# Designing a minibinder against CueR

CueR, from Enterobacterales, is a copper-sensing transcriptional regulator with a helix-turn-helix domain. The site spans parts of its N-terminal region and a long helix farther along the chain. The binder has 75 residues and presents two helices joined by a loop.

Target sequence: MNISDVAKKTGLTSKAIRFYEEKGLVTPPLRTGNGYRSYSAKQLDELTLLRQARQVGFNLDECREMVSLFNSPQRHSSEVKTRTLSKVAEIEGHITKLQLMRQNLLDLAASCPGDDGADCPIIDHLAGCCHSAKSR

Starting binder: SSSEEIEKLFLIVQLLYYMEVLNSLIFGGDDDNDYTAELNILRDEIQKAIKNDASIKELKKLIKKARDLIKKVLS

The predicted pose of the binder on its target:
Amino acid sequence: MNISDVAKKTGLTSKAIRFYEEKGLVTPPLRTGNGYRSYSAKQLDELTLLRQARQVGFNLDECREMVSLFNSPQRHSSEVKTRTLSKVAEIEGHITKLQLMRQNLLDLAASCPGDDGADCPIIDHLAGCCHSAKSR
Amino acid sequence: SSSEEIEKLFLIVQLLYYMEVLNSLIFGGDDDNDYTAELNILRDEIQKAIKNDASIKELKKLIKKARDLIKKVLS
């Protein structure tokens, strides 16, 4: 299976596949007599795992660990579960930050007079929320 | 909450948005650009900075990096 076929099957670009090879995230492909990369079904599975993990927010180091576990003869389901739950916790932390931003914007809107366009530009309050007006 | 903590919160939320834009450029469709390595590395750099509660100065530097790279890719 050549790199173009693997790219189509995984939804990765050929440039991304080569980048992941350079980063040691996929087992290096064999080369044909003409020097072209030849990929096995196992490497297709590695690249499919990489694409899915990258898309949901795993970084390259986390992906390296996941591929290592995938290639283990004894597949470490408990370690995979632990890393997945750690990513869930990270995502929950991002949700919390977004909720705090939502609340800060609501508080900003409540403090704005809302009467004219003169002195309540929300953009200016966001830029100066640390030091504006409250010192009066 | 302190004004510094609020500023950091806004920078982090802005960087979360940039991570989604970078993801879109990494995985979005037709790929004729030469920025694959830069896009992947910067996305991870931003993720690690948010995870490690990086300083405001570092977060602002990453925002500039993200804007500059996105501009290059889309130009």

All structures here are computed, and every verdict on binding derives from them rather than from measurement. Each mutant alters the binder and is compared with the reference, the best design so far.

## The helix faces

What do Glu7Asp, Leu16Tyr and Phe27Leu do together? In helix 1, Glu7 has no steady contact, Leu16 meets target His94, and Phe27 rests on target Leu12, Arg51, Arg54 and Gln55.

Prediction: The mutant ranks far lower, with no reliable placement on the target. Losing the broad ring may matter, but no mutation is isolated.

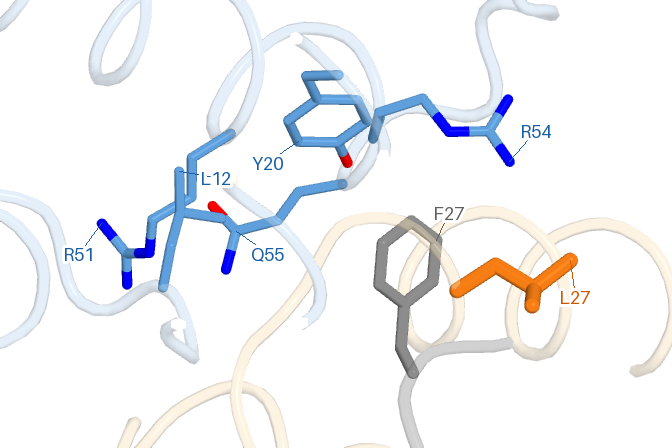
Phe27Leu near target Leu12, Arg51, Arg54 and Gln55, with the old side chain gray, the new orange and target residues blue. Throughout, dashed lines are the polar contacts of just the one model drawn; only those that persist from model to model count as bonds in the text.

What follows from Ala37Gly in helix 2, where alanine lies against target Phe19?

Prediction: Computed binding goes up, making this the reference. Gly37 only grazes Phe19, while binder Asp32 gains packing and a hydrogen bond at target Lys15. Removing the methyl may let the loop settle closer.

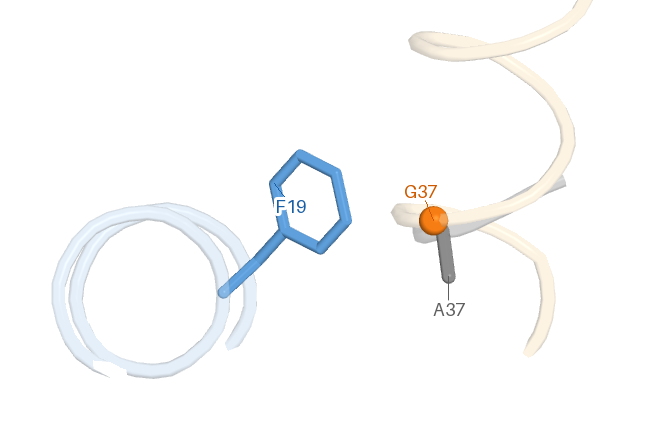
Ala37Gly beside target Phe19.

How does Arg43Gln fare? This helix 2 arginine hydrogen-bonds to the backbone of target Arg54 and Phe58 and touches Gly57, despite sharing Arg54's charge.

Prediction: The mutation is predicted to be harmful. Gln43 keeps only a hydrogen bond to Arg54. Its smaller side chain may fill this spot less well, outweighing any relief from repulsion.

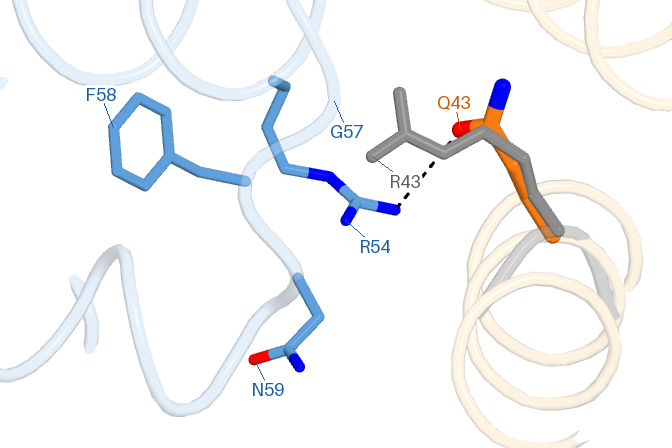
Arg43Gln with target Arg54, Gly57 and Phe58.

What about Ile12Gln, Asn23Thr and Lys48Ile? Ile12 touches target Lys97, Asn23 lacks a steady partner, and Lys48 forms a salt bridge with target Asp61.

Prediction: This mutant ranks higher and becomes the reference. Gln12 still meets Lys97, Thr23 brushes target Gln55, and Ile48 brushes target Asn59. Binder Asp31 gains a hydrogen bond to target Ser14's backbone. The salt bridge appears dispensable, though credit cannot be assigned.

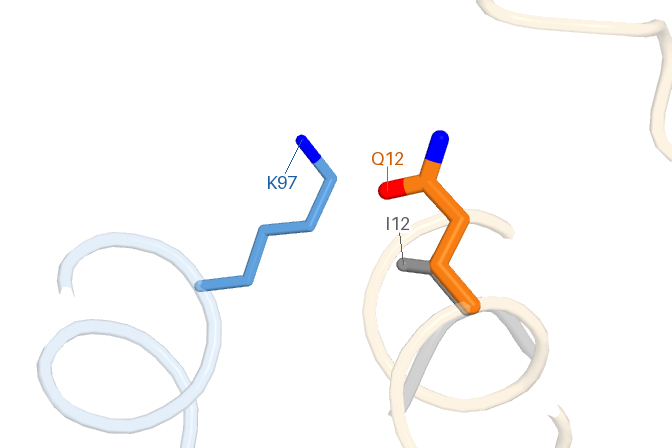
Ile12Gln beside target Lys97.

## The charged contacts and helix 1

What happens with Asp34Trp and Asp44Glu? Asp34, in the loop, pairs with target Lys15. Asp44, in helix 2, pairs with target Arg54, touches Asn59 and hydrogen-bonds to Leu60's backbone.

Prediction: The pair is predicted to be strongly deleterious, leaving no dependable pose. Tryptophan's bulk or glutamate's extra length could be responsible.

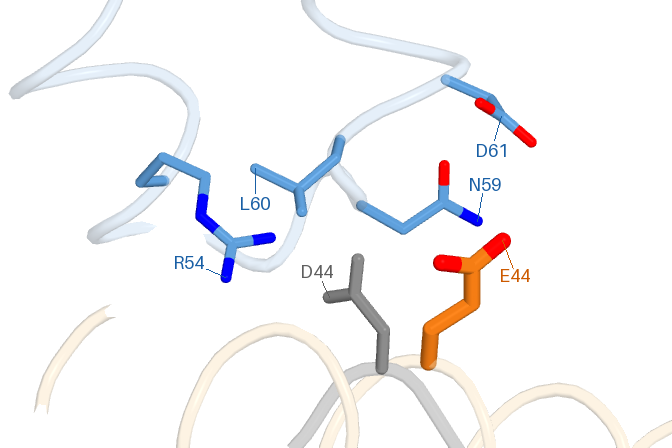
Asp44Glu overlaid on the reference pose, near target Arg54, Asn59 and Leu60.

How do Phe10Val, Val13Met and Phe27Tyr combine? Phe10 contacts target Met101 and Asn104, Val13 contacts target Lys97, Leu98 and Met101, and Phe27 has its original partners.

Prediction: Computed binding drops sharply. Val10 loses Asn104, Met13 loses Met101, and Tyr27 loses target Arg54 and Gln55. Poorer packing at both ends of helix 1 is a plausible cause.

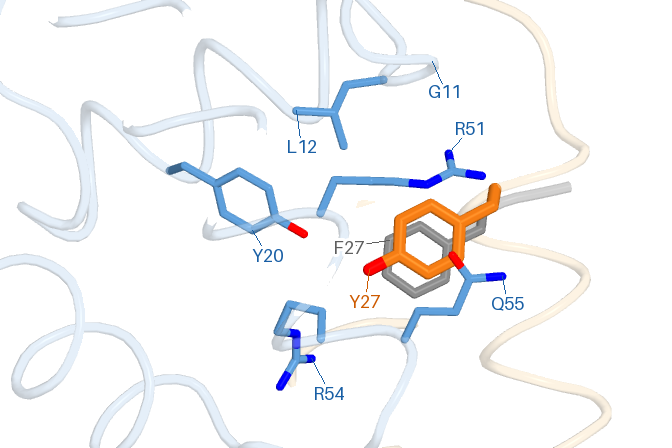
Phe27Tyr among target Leu12, Arg51, Arg54 and Gln55.

What does Met19Arg do at a helix 1 position without steady target contact?

Prediction: The mutant is predicted to bind worse. Arg19 finds no partner either, and binder Gln47 loses its hydrogen bond to target Asn59. The contacts offer no direct explanation.

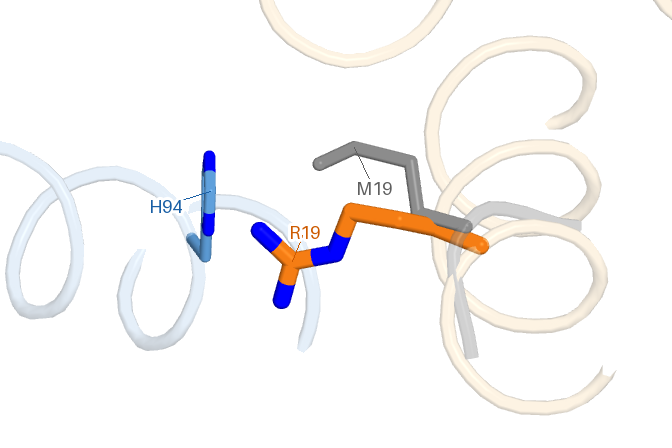
Met19Arg near target His94.

What comes of Leu9Phe, Phe27Trp and Gln47Glu? Leu9 lies on target Lys97 and Leu100, and Phe27 on its usual patch. Gln47 hydrogen-bonds to target Asn59, Glu90 and the Gly57 backbone.

Prediction: They rank far lower. Phe9 adds target Met101 and Trp27 keeps the same partners. Glu47 trades its hydrogen bonds for a salt bridge with target Lys87, but sits near target Glu62 and Glu90, where repulsion may be costly.

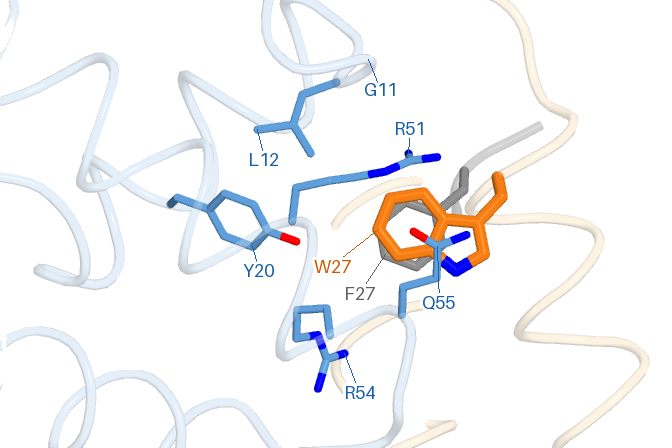
Phe27Trp among target Leu12, Arg51, Arg54 and Gln55.

And Phe27Glu with Arg43Leu, replacing two residues that lean on target Arg54?

Prediction: Computed binding goes down. Glu27 makes only a hydrogen bond to target Gln55, and Leu43 scarcely reaches Arg54. Charges that look better suited to this basic patch apparently cannot replace the lost contacts.

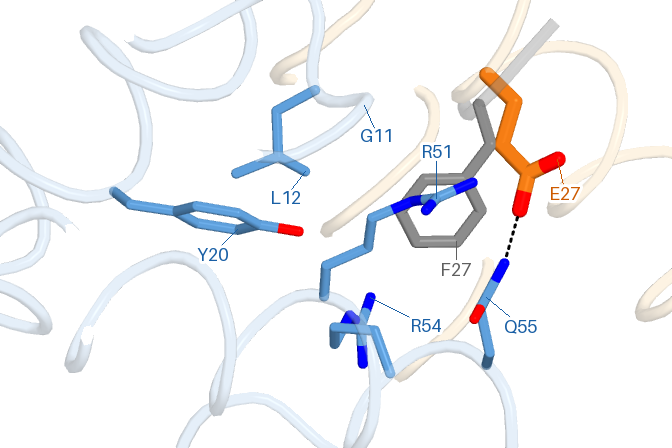
Phe27Glu near target Arg51, Arg54 and Gln55.

## The loop and its flanking helices

What is the effect of Leu16Met, Asp34Lys and Asn40Gln? Leu16 touches target His94, and Asp34 pairs with target Lys15. Asn40 lies on target Phe19 and hydrogen-bonds to Tyr20 and Arg54.

Prediction: The set is predicted to be neutral, so the reference stays. Met16 adds target Lys97 and Leu98, Gln40 keeps the hydrogen bonds, and Lys34 loses the salt bridge. Gains may offset losses.

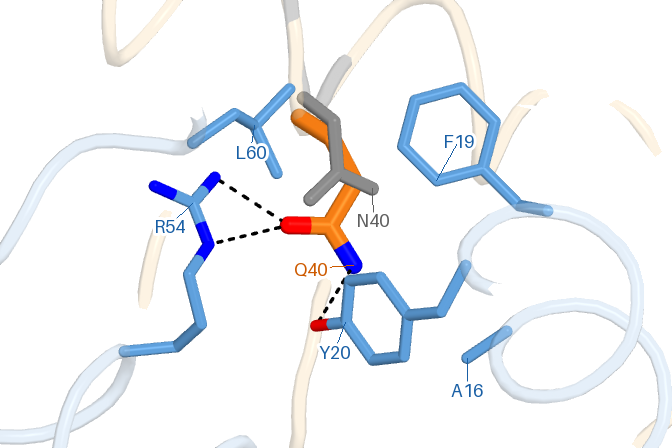
Asn40Gln with target Phe19, Tyr20 and Arg54.

How does Val13Ala compare, given valine's contacts with target Lys97, Leu98 and Met101?

Prediction: It ranks about level and is not kept. Ala13 retains only Met101, but binder Phe10 gains target Leu105 and Leu126, and binder Leu16 gains Leu98. These neighbors seem to compensate.

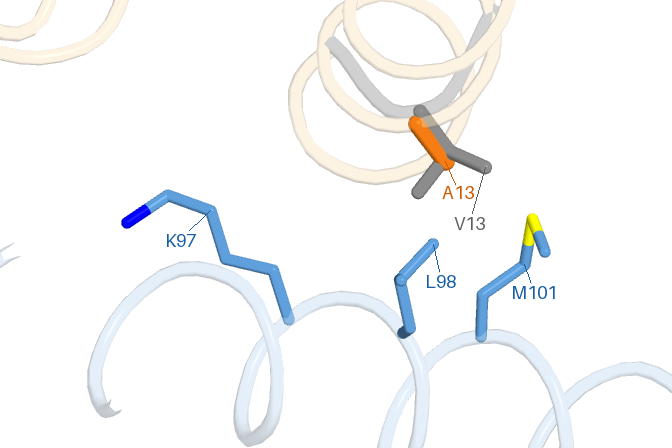
Val13Ala facing target Lys97, Leu98 and Met101.

What about Ile6Lys and Asn40Ala? Ile6 grazes target Asn104, while Asn40 contacts target Phe19, Tyr20 and Arg54.

Prediction: The pair is predicted to be harmless but brings no gain, and is set aside. Lys6 still grazes Asn104, and Ala40 keeps only Phe19. Binder Arg43 also loses its backbone partners, suggesting this hydrogen-bond network is not essential.

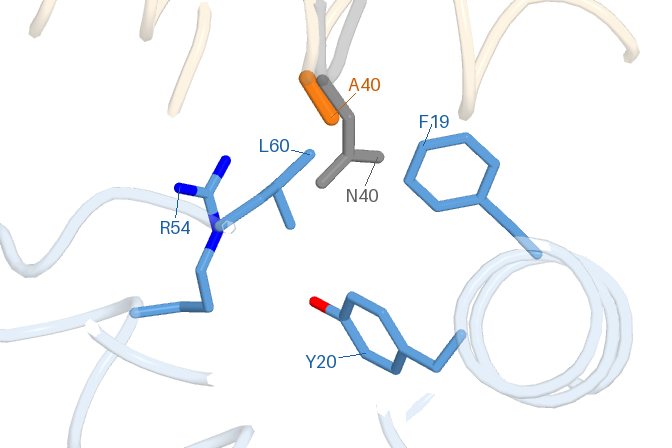
Asn40Ala with target Phe19, Tyr20 and Arg54.

What do Leu9Lys and Asp32Ala bring? Leu9 packs against target Lys97 and Leu100, whereas Asp32 now hardly touches target Lys15.

Prediction: The mutant is predicted to bind far worse, and its placement is uncertain. A positive charge at a greasy contact beside Lys97 is a likely, though unisolated, cause.

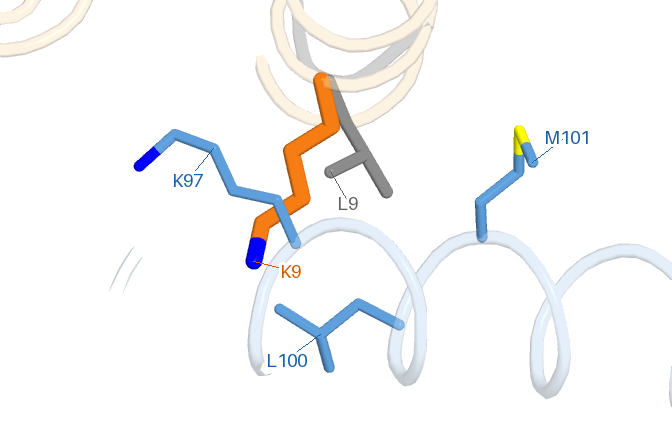
Leu9Lys overlaid on the reference pose, near target Lys97, Leu100 and Met101.

How do Ile26Val, Asp31Glu and Arg43Tyr fare? Ile26 skims target Thr13 and Tyr20. Asp31 hydrogen-bonds to target Ser14 and Lys15, and Arg43 to the backbone of target Arg54 and Phe58.

Prediction: Computed binding is about unchanged, and the reference stands. Val26 has no steady contact, Glu31 grazes Thr13, and Tyr43 brushes Arg54 and Gly57. New packing by binder Ile41 on target Phe19 and binder Asp44 on target Leu60 may compensate.

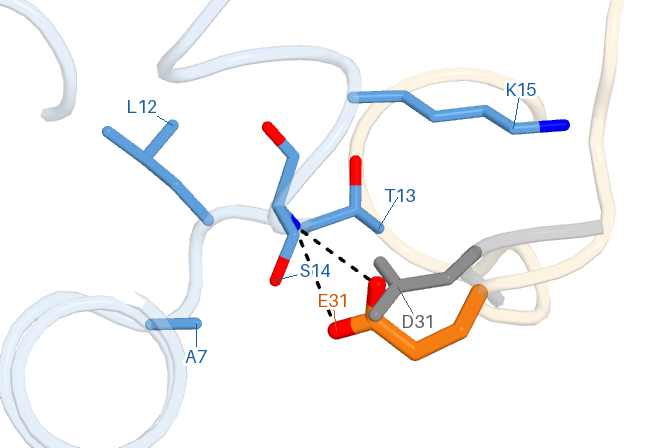
Asp31Glu near target Thr13, Ser14 and Lys15.

What happens with Leu9Pro, Asp30Thr and Asp31Val? Leu9 rests on target Lys97 and Leu100, Asp30 skims target Thr13, and Asp31 bonds to target Ser14 and Lys15.

Prediction: The mutant ranks lower. Pro9 and Thr30 lack steady contacts, and Val31 only grazes Thr13. Since Asp31's bonds have already been lost without predicted cost, suspicion falls on proline, which removes packing and can distort helices.

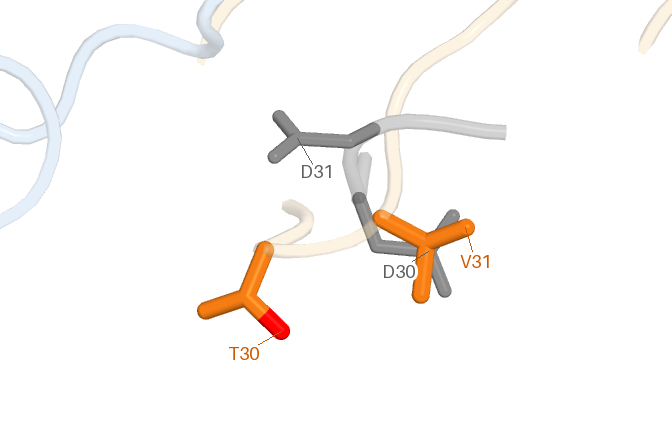
Asp31Val and Asp30Thr, with the old binder overlaid on the new pose and no target residue close enough to draw.

What of Arg43Lys and Asp44Asn? Both original residues engage target Arg54, and they hydrogen-bond to the backbone of target Phe58 and Leu60, respectively.

Prediction: The pair is predicted to be very harmful, with no trustworthy pose. Asparagine cannot form Asp44's salt bridge, which may matter more than shortening Arg43.

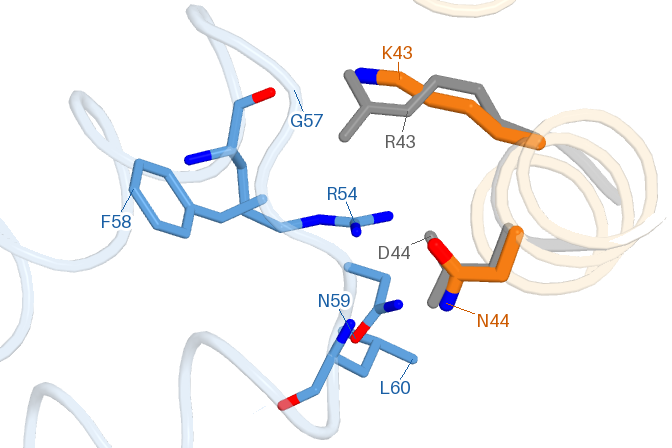
Arg43Lys and Asp44Asn overlaid on the reference pose, near target Arg54, Phe58 and Leu60.

What do Ile6Lys and Leu16Ile do together? Ile6 lightly touches target Asn104, and Leu16 meets target His94.

Prediction: The mutations are predicted to be beneficial, giving a new reference. Lys6 remains peripheral, while Ile16 contacts both His94 and Lys97. Its branched shape may fit better, though neither mutation is tried alone.

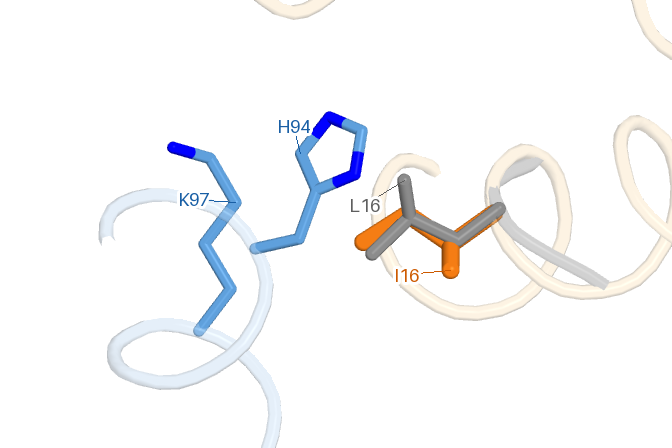
Leu16Ile against target His94 and Lys97.

## The whole interface

The best design carries Ile6Lys, Ile12Gln, Leu16Ile, Asn23Thr, Ala37Gly and Lys48Ile. It ranks far above the start, with a confidently predicted interface.

Final binder: SSSEEKEKLFLQVQLIYYMEVLTSLIFGGDDDNDYTGELNILRDEIQIAIKNDASIKELKKLIKKARDLIKKVLS

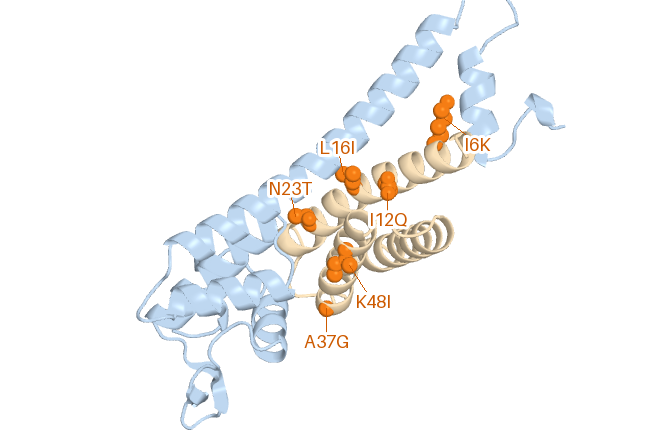
The final complex, with the target pale blue, the binder pale orange and side chains changed from the start as orange spheres.

The predictions favor nonpolar side chains at binder positions 9, 10, 13 and 16, facing the target helix from His94 to Met101, although alanine suffices at 13. They favor Phe27 against target Arg51, Arg54 and Gln55, Asp44 paired with target Arg54, and uncharged Gln47 beside target Glu90. Every mutant altering these three binder residues ranks lower, though always with other mutations present.

Glycine is preferred over alanine at binder position 37, and arginine over glutamine at 43. Position 40 and the loop's contacts with target Ser14 and Lys15 appear more forgiving. The predictions advise against arginine at 19 and, less certainly, lysine or proline at 9, an acid at 47, and lengthening or neutralizing Asp44.